A nanobody against a UPF0033 domain, swap by swap

The starting design was a nanobody that sat with all three of its CDR loops against a largely helical surface of its target, a UPF0033 domain-containing protein from Actinomycetota. The structures and outcomes described here were computed rather than measured, with each design judged at its predicted interface.

Target sequence: MSVLDCRGQRCPLPVIALARRLPEVEVGEVVRVLADDPAAANDIPAWCRMRGQEYLGATEVDGSPAFDVRRVS

Starting nanobody: DVQLVESGGGLVQPGGSLRLSCAYSGSISSIPLMDWYRQAPGKERELVAGIFRFSGYGADSTNYADSVKGRFTISRDSAKNTVYLQMNSLKPEDTAVYYCNAERYGLYTTYDYWGQGTQVTVSS

Folding the sequences together gives this model.
Amino acid sequence: MSVLDCRGQRCPLPVIALARRLPEVEVGEVVRVLADDPAAANDIPAWCRMRGQEYLGATEVDGSPAFDVRRVS
Amino acid sequence: DVQLVESGGGLVQPGGSLRLSCAYSGSISSIPLMDWYRQAPGKERELVAGIFRFSGYGADSTNYADSVKGRFTISRDSAKNTVYLQMNSLKPEDTAVYYCNAERYGLYTTYDYWGQGTQVTVSS
């Protein structure tokens, strides 16, 4: 699992960081994005759907939202 | 509480054009991902085009199925809560029921809405 810490960043910055990181991991690996901008809950799943990647859902890490994305291509 | 109404379908000759509209109503507190899908008889529903505005981004992001690139254009008029699909250079293979879809995401929830569809028939 690769962790991408975007806490304190406003959208679209977490999505941009995710788009840059995801090609760097192996297909089948998970990137966990930490982001506290409320818009990330809408933007990250939408990005996954538009790019054909797998959105695994949200969880909480140290009181901050975390978004899990699996590279599928 | 969200309703989607498609319009603009019809019968058109090969090479012709149509513009589909999808008007949506209800809560608009977050920007939905708006898509057009189509389903031909005996086939699975397929994504045609999608449009989304990422928070803080200066323009809409769009994507298209390979089979429609260069011929179809998706666009949005946010003031009218309407999404359009401009379909040019229509082919018999484009014959299908076209559906508008909206998705919004909460932290643990997905909200998914579909219209009833509009028929597009491309025939001589």

Residues are numbered sequentially along each chain, not by an antibody scheme. The nanobody's Asp35 and Glu103 formed salt bridges with target Arg49, and its Tyr37 added a hydrogen bond. In CDR2, Phe52 and Phe54 covered target Val15, Asp43, Ala46, Trp47 and Met50. In CDR3, Tyr105 lay along the helix bearing Asn42, while Leu107 and Tyr108 reached the target's strands. This was the initial working design, the best so far, on which each new design was built and against which it was compared.

Tyr105Ser/Gly106Ile ranked much lower. The tyrosine had rested on target Asn42, Pro45 and Ala46, whereas serine kept only the backbone hydrogen bond to Asn42. Ile106 found no lasting contact, and a few gains elsewhere apparently could not make up for the missing ring.

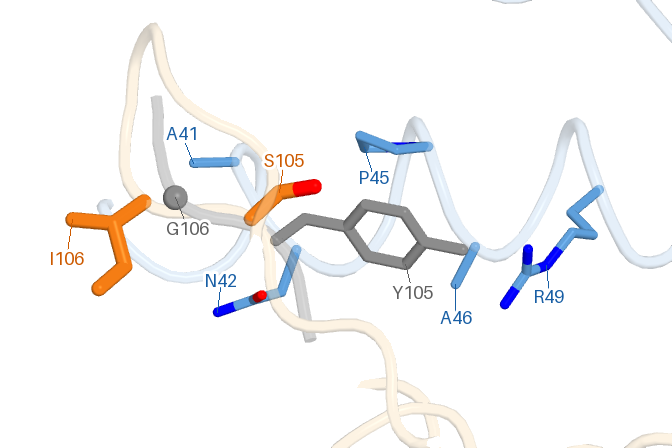
Tyr105Ser/Gly106Ile near target Asn42, Pro45 and Ala46, with old side chains gray, new ones orange and target residues blue. In every panel, a dashed line is a polar contact in that particular model; some don't hold up in repeat predictions, and the text doesn't count them.

Tyr57Asp/Tyr105Gly was predicted to bind far worse. The model could not place it reliably, so there were no new contacts to read. Both swaps removed a packed ring, one from target Pro12 and the other from the Asn42 helix.

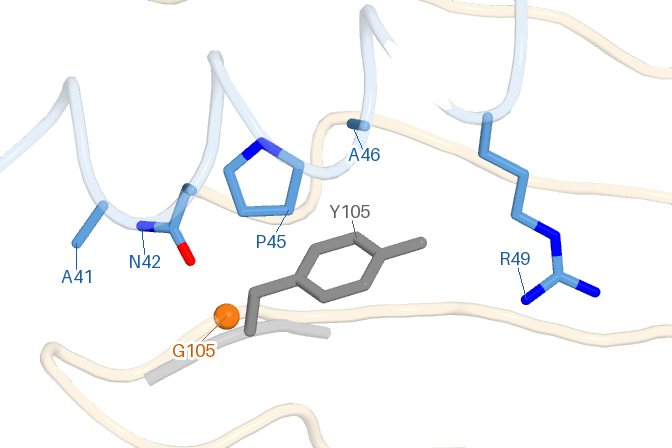
Tyr105Gly beside target Asn42, Pro45 and Ala46.

Glu103Val/Tyr108Ser left the ranking essentially unchanged, and was not kept. Valine traded a salt bridge for packing against target Arg49, and Ser108 gave up the tyrosine's contact with target Ala58. Neither original side chain seemed essential.

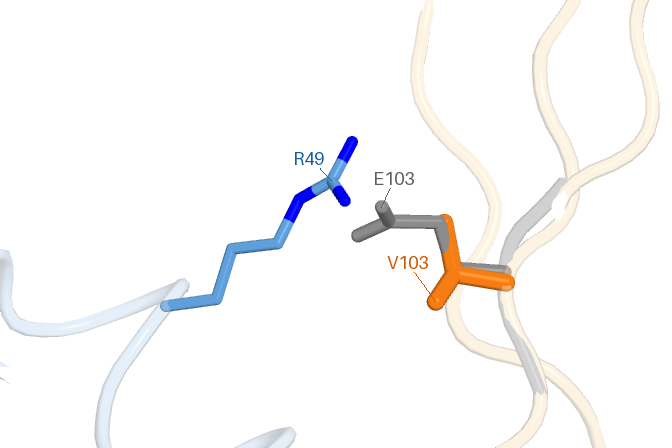
Glu103Val beside target Arg49.

Phe54Lys/Ser55Pro was predicted to weaken binding greatly, and gave no trustworthy pose. Lysine put a charge where a ring had met target Val15 and Trp47. Proline lacks a backbone NH, so it may have disrupted the backbone hydrogen bond from position 55 to target Asp43.

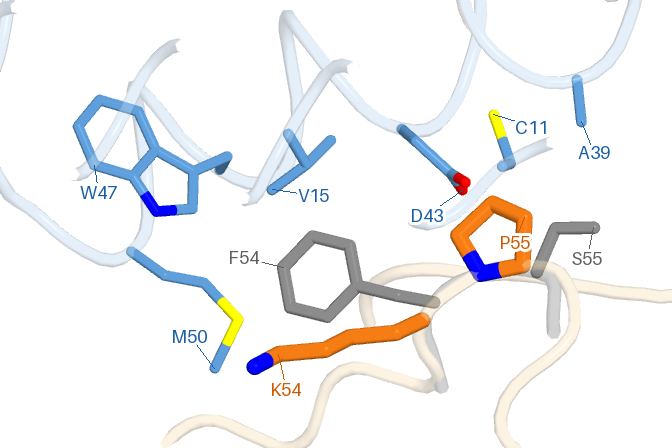
Phe54Lys/Ser55Pro, laid onto the earlier design's pose, near target Val15, Asp43 and Trp47.

Ser55Asp/Tyr108Ala ranked far lower, its placement also uncertain. Since the nanobody had already tolerated losing Tyr108, suspicion fell on Asp55, whose negative charge could repel target Asp43.

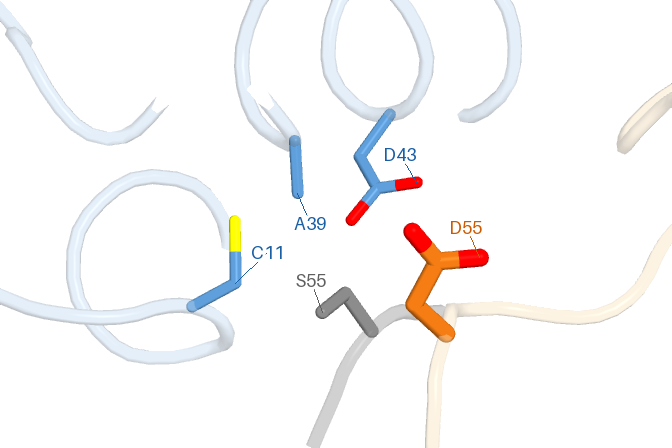
Ser55Asp near target Cys11, Ala39 and Asp43.

With Ile31Phe/Leu107Val, predicted binding was much worse. Phe31 lost the backbone hydrogen bond to target Asn42. Leucine had packed against target Ala58 and Phe67, but the shorter valine only grazed the strands. Either loss could have mattered.

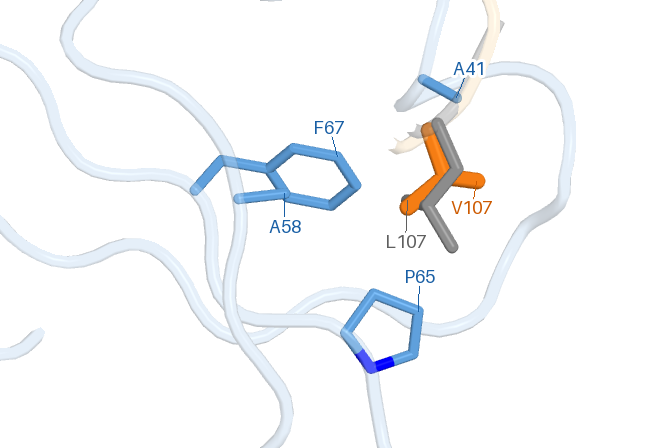
Leu107Val near target Ala41, Ala58 and Phe67.

Asp35Gln/Ser55Met also ranked well below the working design. Neutral glutamine gave up the salt bridge and hardly reached target Arg49. Met55 packed against target Ala39 and Asn42 instead of bonding to Asp43. The nanobody's Ile31 lost its hydrogen bond and Phe54 its contact with target Trp47, suggesting that the loops had been displaced.

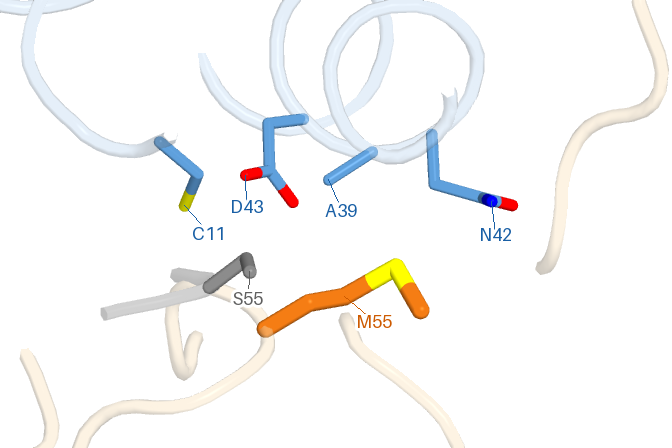
Ser55Met near target Ala39, Asn42 and Asp43.

Phe54Tyr/Tyr57Ser was predicted to bind better, and became the working design. Tyr54 kept the same aromatic packing on target Val15, Asp43 and Trp47, while Ser57 merely brushed Pro12. The contacts did not explain the gain, but a ring at 57 was evidently dispensable.

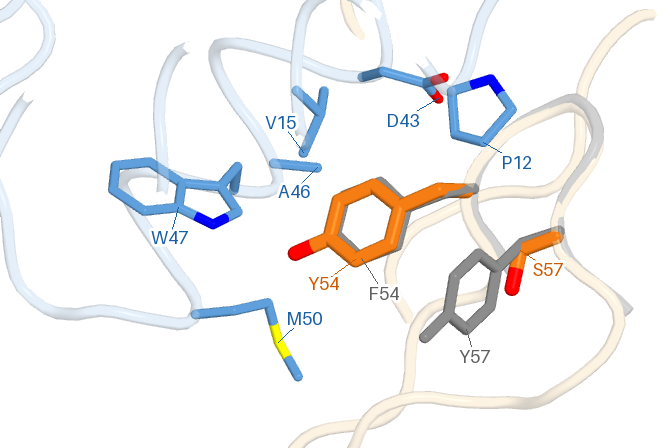
Phe54Tyr/Tyr57Ser near target Pro12, Val15, Asp43 and Trp47.

Ile51Gln/Tyr105Leu ranked much lower, with no dependable pose. Ile51 had scarcely met target Met50, although a polar replacement might disturb the nanobody's own core. Leucine at 105 was hydrophobic, but lacked the flat face that tyrosine had laid across target Pro45 and Ala46.

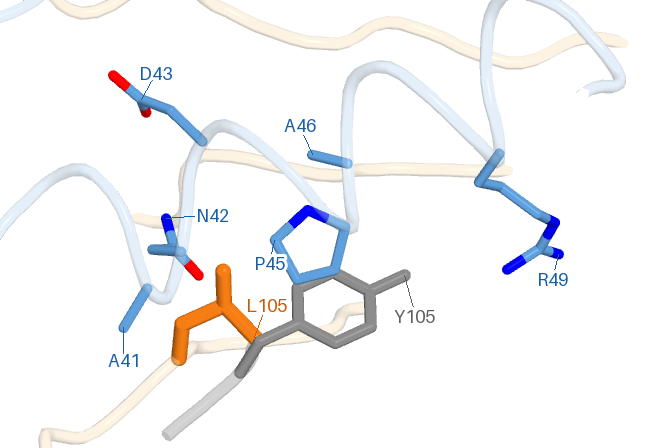
Tyr105Leu, laid onto the earlier design's pose, beside target Asn42, Pro45 and Ala46.

Ile31Ser/Ser55Ala was predicted to strengthen binding, and both swaps were carried forward. The backbone hydrogen bonds persisted, from 31 to target Asn42 and from 55 to target Asp43. With the contacts unchanged, one possible reading was that small side chains let these backbones settle more comfortably.

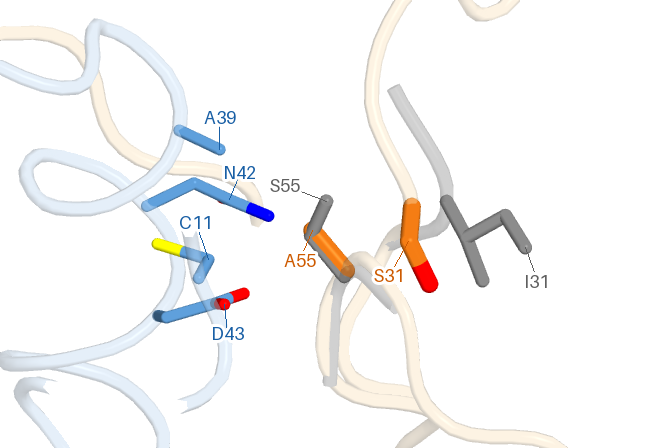
Ile31Ser/Ser55Ala near target Ala39, Asn42 and Asp43.

Tyr54Phe/Leu107Phe ranked lower. Phe54 touched the same residues as the tyrosine. Phe107 added target Thr59 and Pro65 to leucine's partners, while neighboring Tyr108 lost target Ala58. Broader contact did not mean a better design, though the missing hydroxyl at 54 might equally have been responsible.

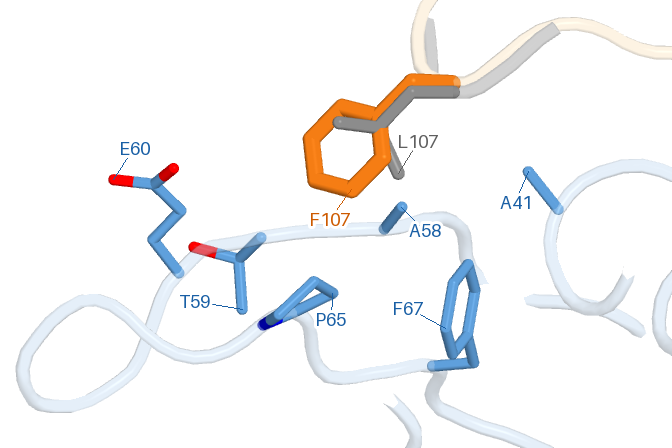
Leu107Phe near target Ala58, Thr59, Pro65 and Phe67.

Phe52Trp/Leu107Tyr was predicted to bind much worse. Trp52 gained a hydrogen bond to target Asp43 and packing on Asn42, and Tyr107 spread onto target Ala41 and Pro65. However, the nanobody's Ser31 and Tyr105 both lost their backbone hydrogen bonds to Asn42.

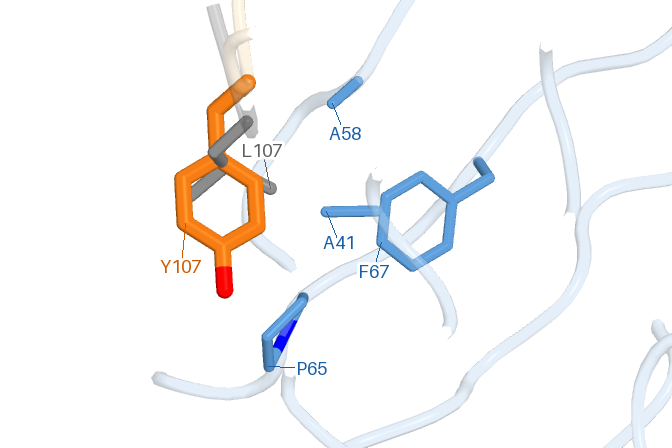
Leu107Tyr near target Ala41, Ala58, Pro65 and Phe67.

For Ile51Leu/Phe52Trp, the prediction was again greatly weakened binding. Leu51, like isoleucine, only skimmed target Met50. Trp52 once more bonded to target Asp43 and pressed on Asn42, and the same two backbone bonds disappeared. The repeat suggested that the larger ring crowded Asn42 away from its partners.

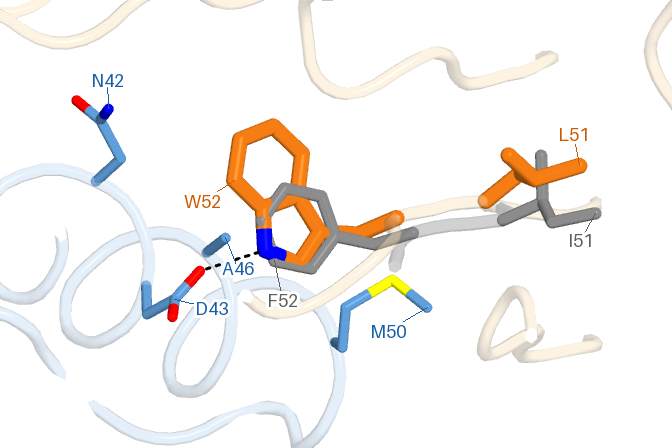
Ile51Leu/Phe52Trp near target Asn42, Asp43, Ala46 and Met50.

Tyr54Leu/Gly106Leu ranked far lower. Leu54 retained target Val15 and Asp43 and picked up Pro12, but lost Trp47, which both aromatic residues had reached. Leu106 made no more than glycine's glancing contact with target Ala41, and may have restricted the loop's shape.

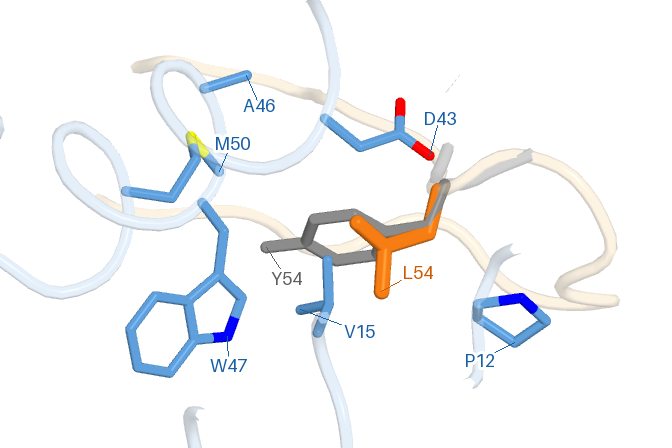
Tyr54Leu near target Pro12, Val15, Asp43 and Trp47.

Gly58Tyr/Asp112Ser ranked higher, and became the working design. Neither nanobody position held a steady contact with the target, before or after. The only addition was nanobody Ser30 packing against target Asn42, so the benefit was probably indirect, perhaps through loop shape or charge.

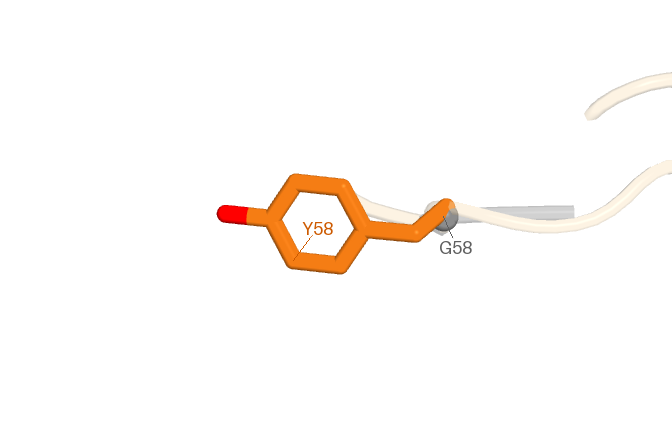
Gly58Tyr in the nanobody, with no target residue close enough to be drawn.

Ala55Asp/Tyr105Leu was predicted to bind far worse, and could not be positioned with confidence. It again set an acid beside target Asp43 and took the ring off the Asn42 helix. Each swap had appeared in an earlier design with an uncertain pose, but neither had been tried alone.

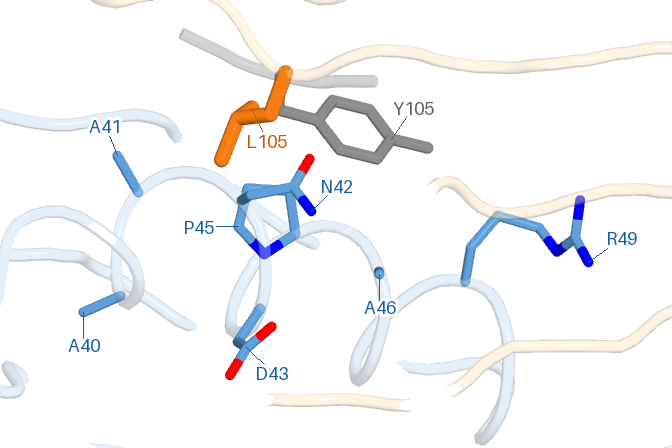
Tyr105Leu, laid onto the earlier design's pose, near target Asn42, Pro45 and Ala46.

Ser31Ile/Ala55Ser was predicted to weaken binding. It restored the starting residues, kept both backbone hydrogen bonds and even gained a bond from nanobody Asn101 to target Arg49. The contacts offered no explanation, but the reversal supported the earlier preference for Ser31 and Ala55 as a pair.

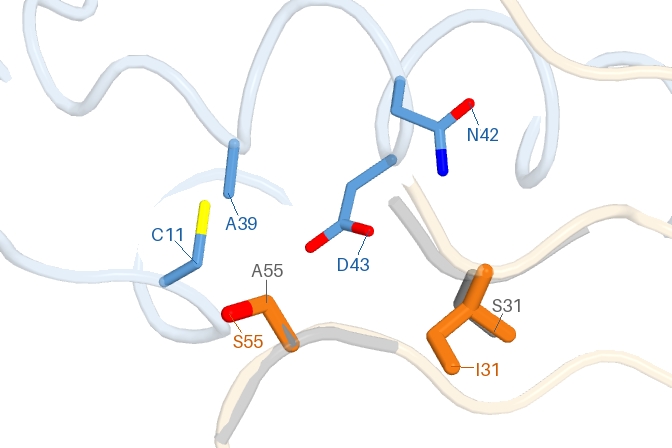
Ser31Ile/Ala55Ser near target Ala39, Asn42 and Asp43.

The best design overall therefore carried Ile31Ser/Phe54Tyr/Ser55Ala/Tyr57Ser/Gly58Tyr/Asp112Ser. It ranked far higher than the start, and its interface was predicted with confidence.

Final nanobody: DVQLVESGGGLVQPGGSLRLSCAYSGSISSSPLMDWYRQAPGKERELVAGIFRYAGSYADSTNYADSVKGRFTISRDSAKNTVYLQMNSLKPEDTAVYYCNAERYGLYTTYSYWGQGTQVTVSS

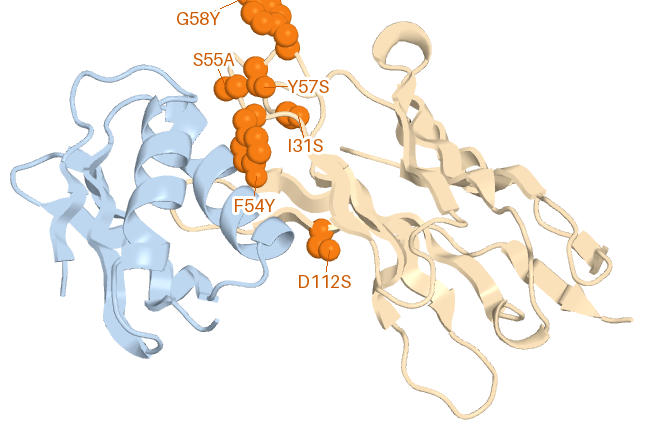
The whole final complex, with the target pale blue, the nanobody pale orange and side chains that differ from the start as orange spheres.

The predictions favored a binder that laid aromatic rings on the target's helical surface: Phe52 over Ala46 and Met50, Tyr54 against Val15 and Trp47, and Tyr105 across Pro45 and Ala46. They also favored backbone hydrogen bonds from binder positions 31 and 105 to target Asn42, and from 55 to target Asp43, with small side chains at 31 and 55. Binder Asp35 paired with target Arg49, Leu33 and Asn63 met target Met50, and a medium-sized Leu107 suited target Ala58 and Phe67. Binder positions 57, 103 and 108 appeared more forgiving.

Because the swaps came in pairs, the individual lessons remained inferences. Still, the predictions argued against removing the rings at 54 or 105, enlarging 52 to tryptophan, putting acid, proline or bulk at 55, neutralizing Asp35, or replacing Gly106 or Leu107. Above all, they disfavored new contacts that came at the cost of the backbone hydrogen bonds to target Asn42.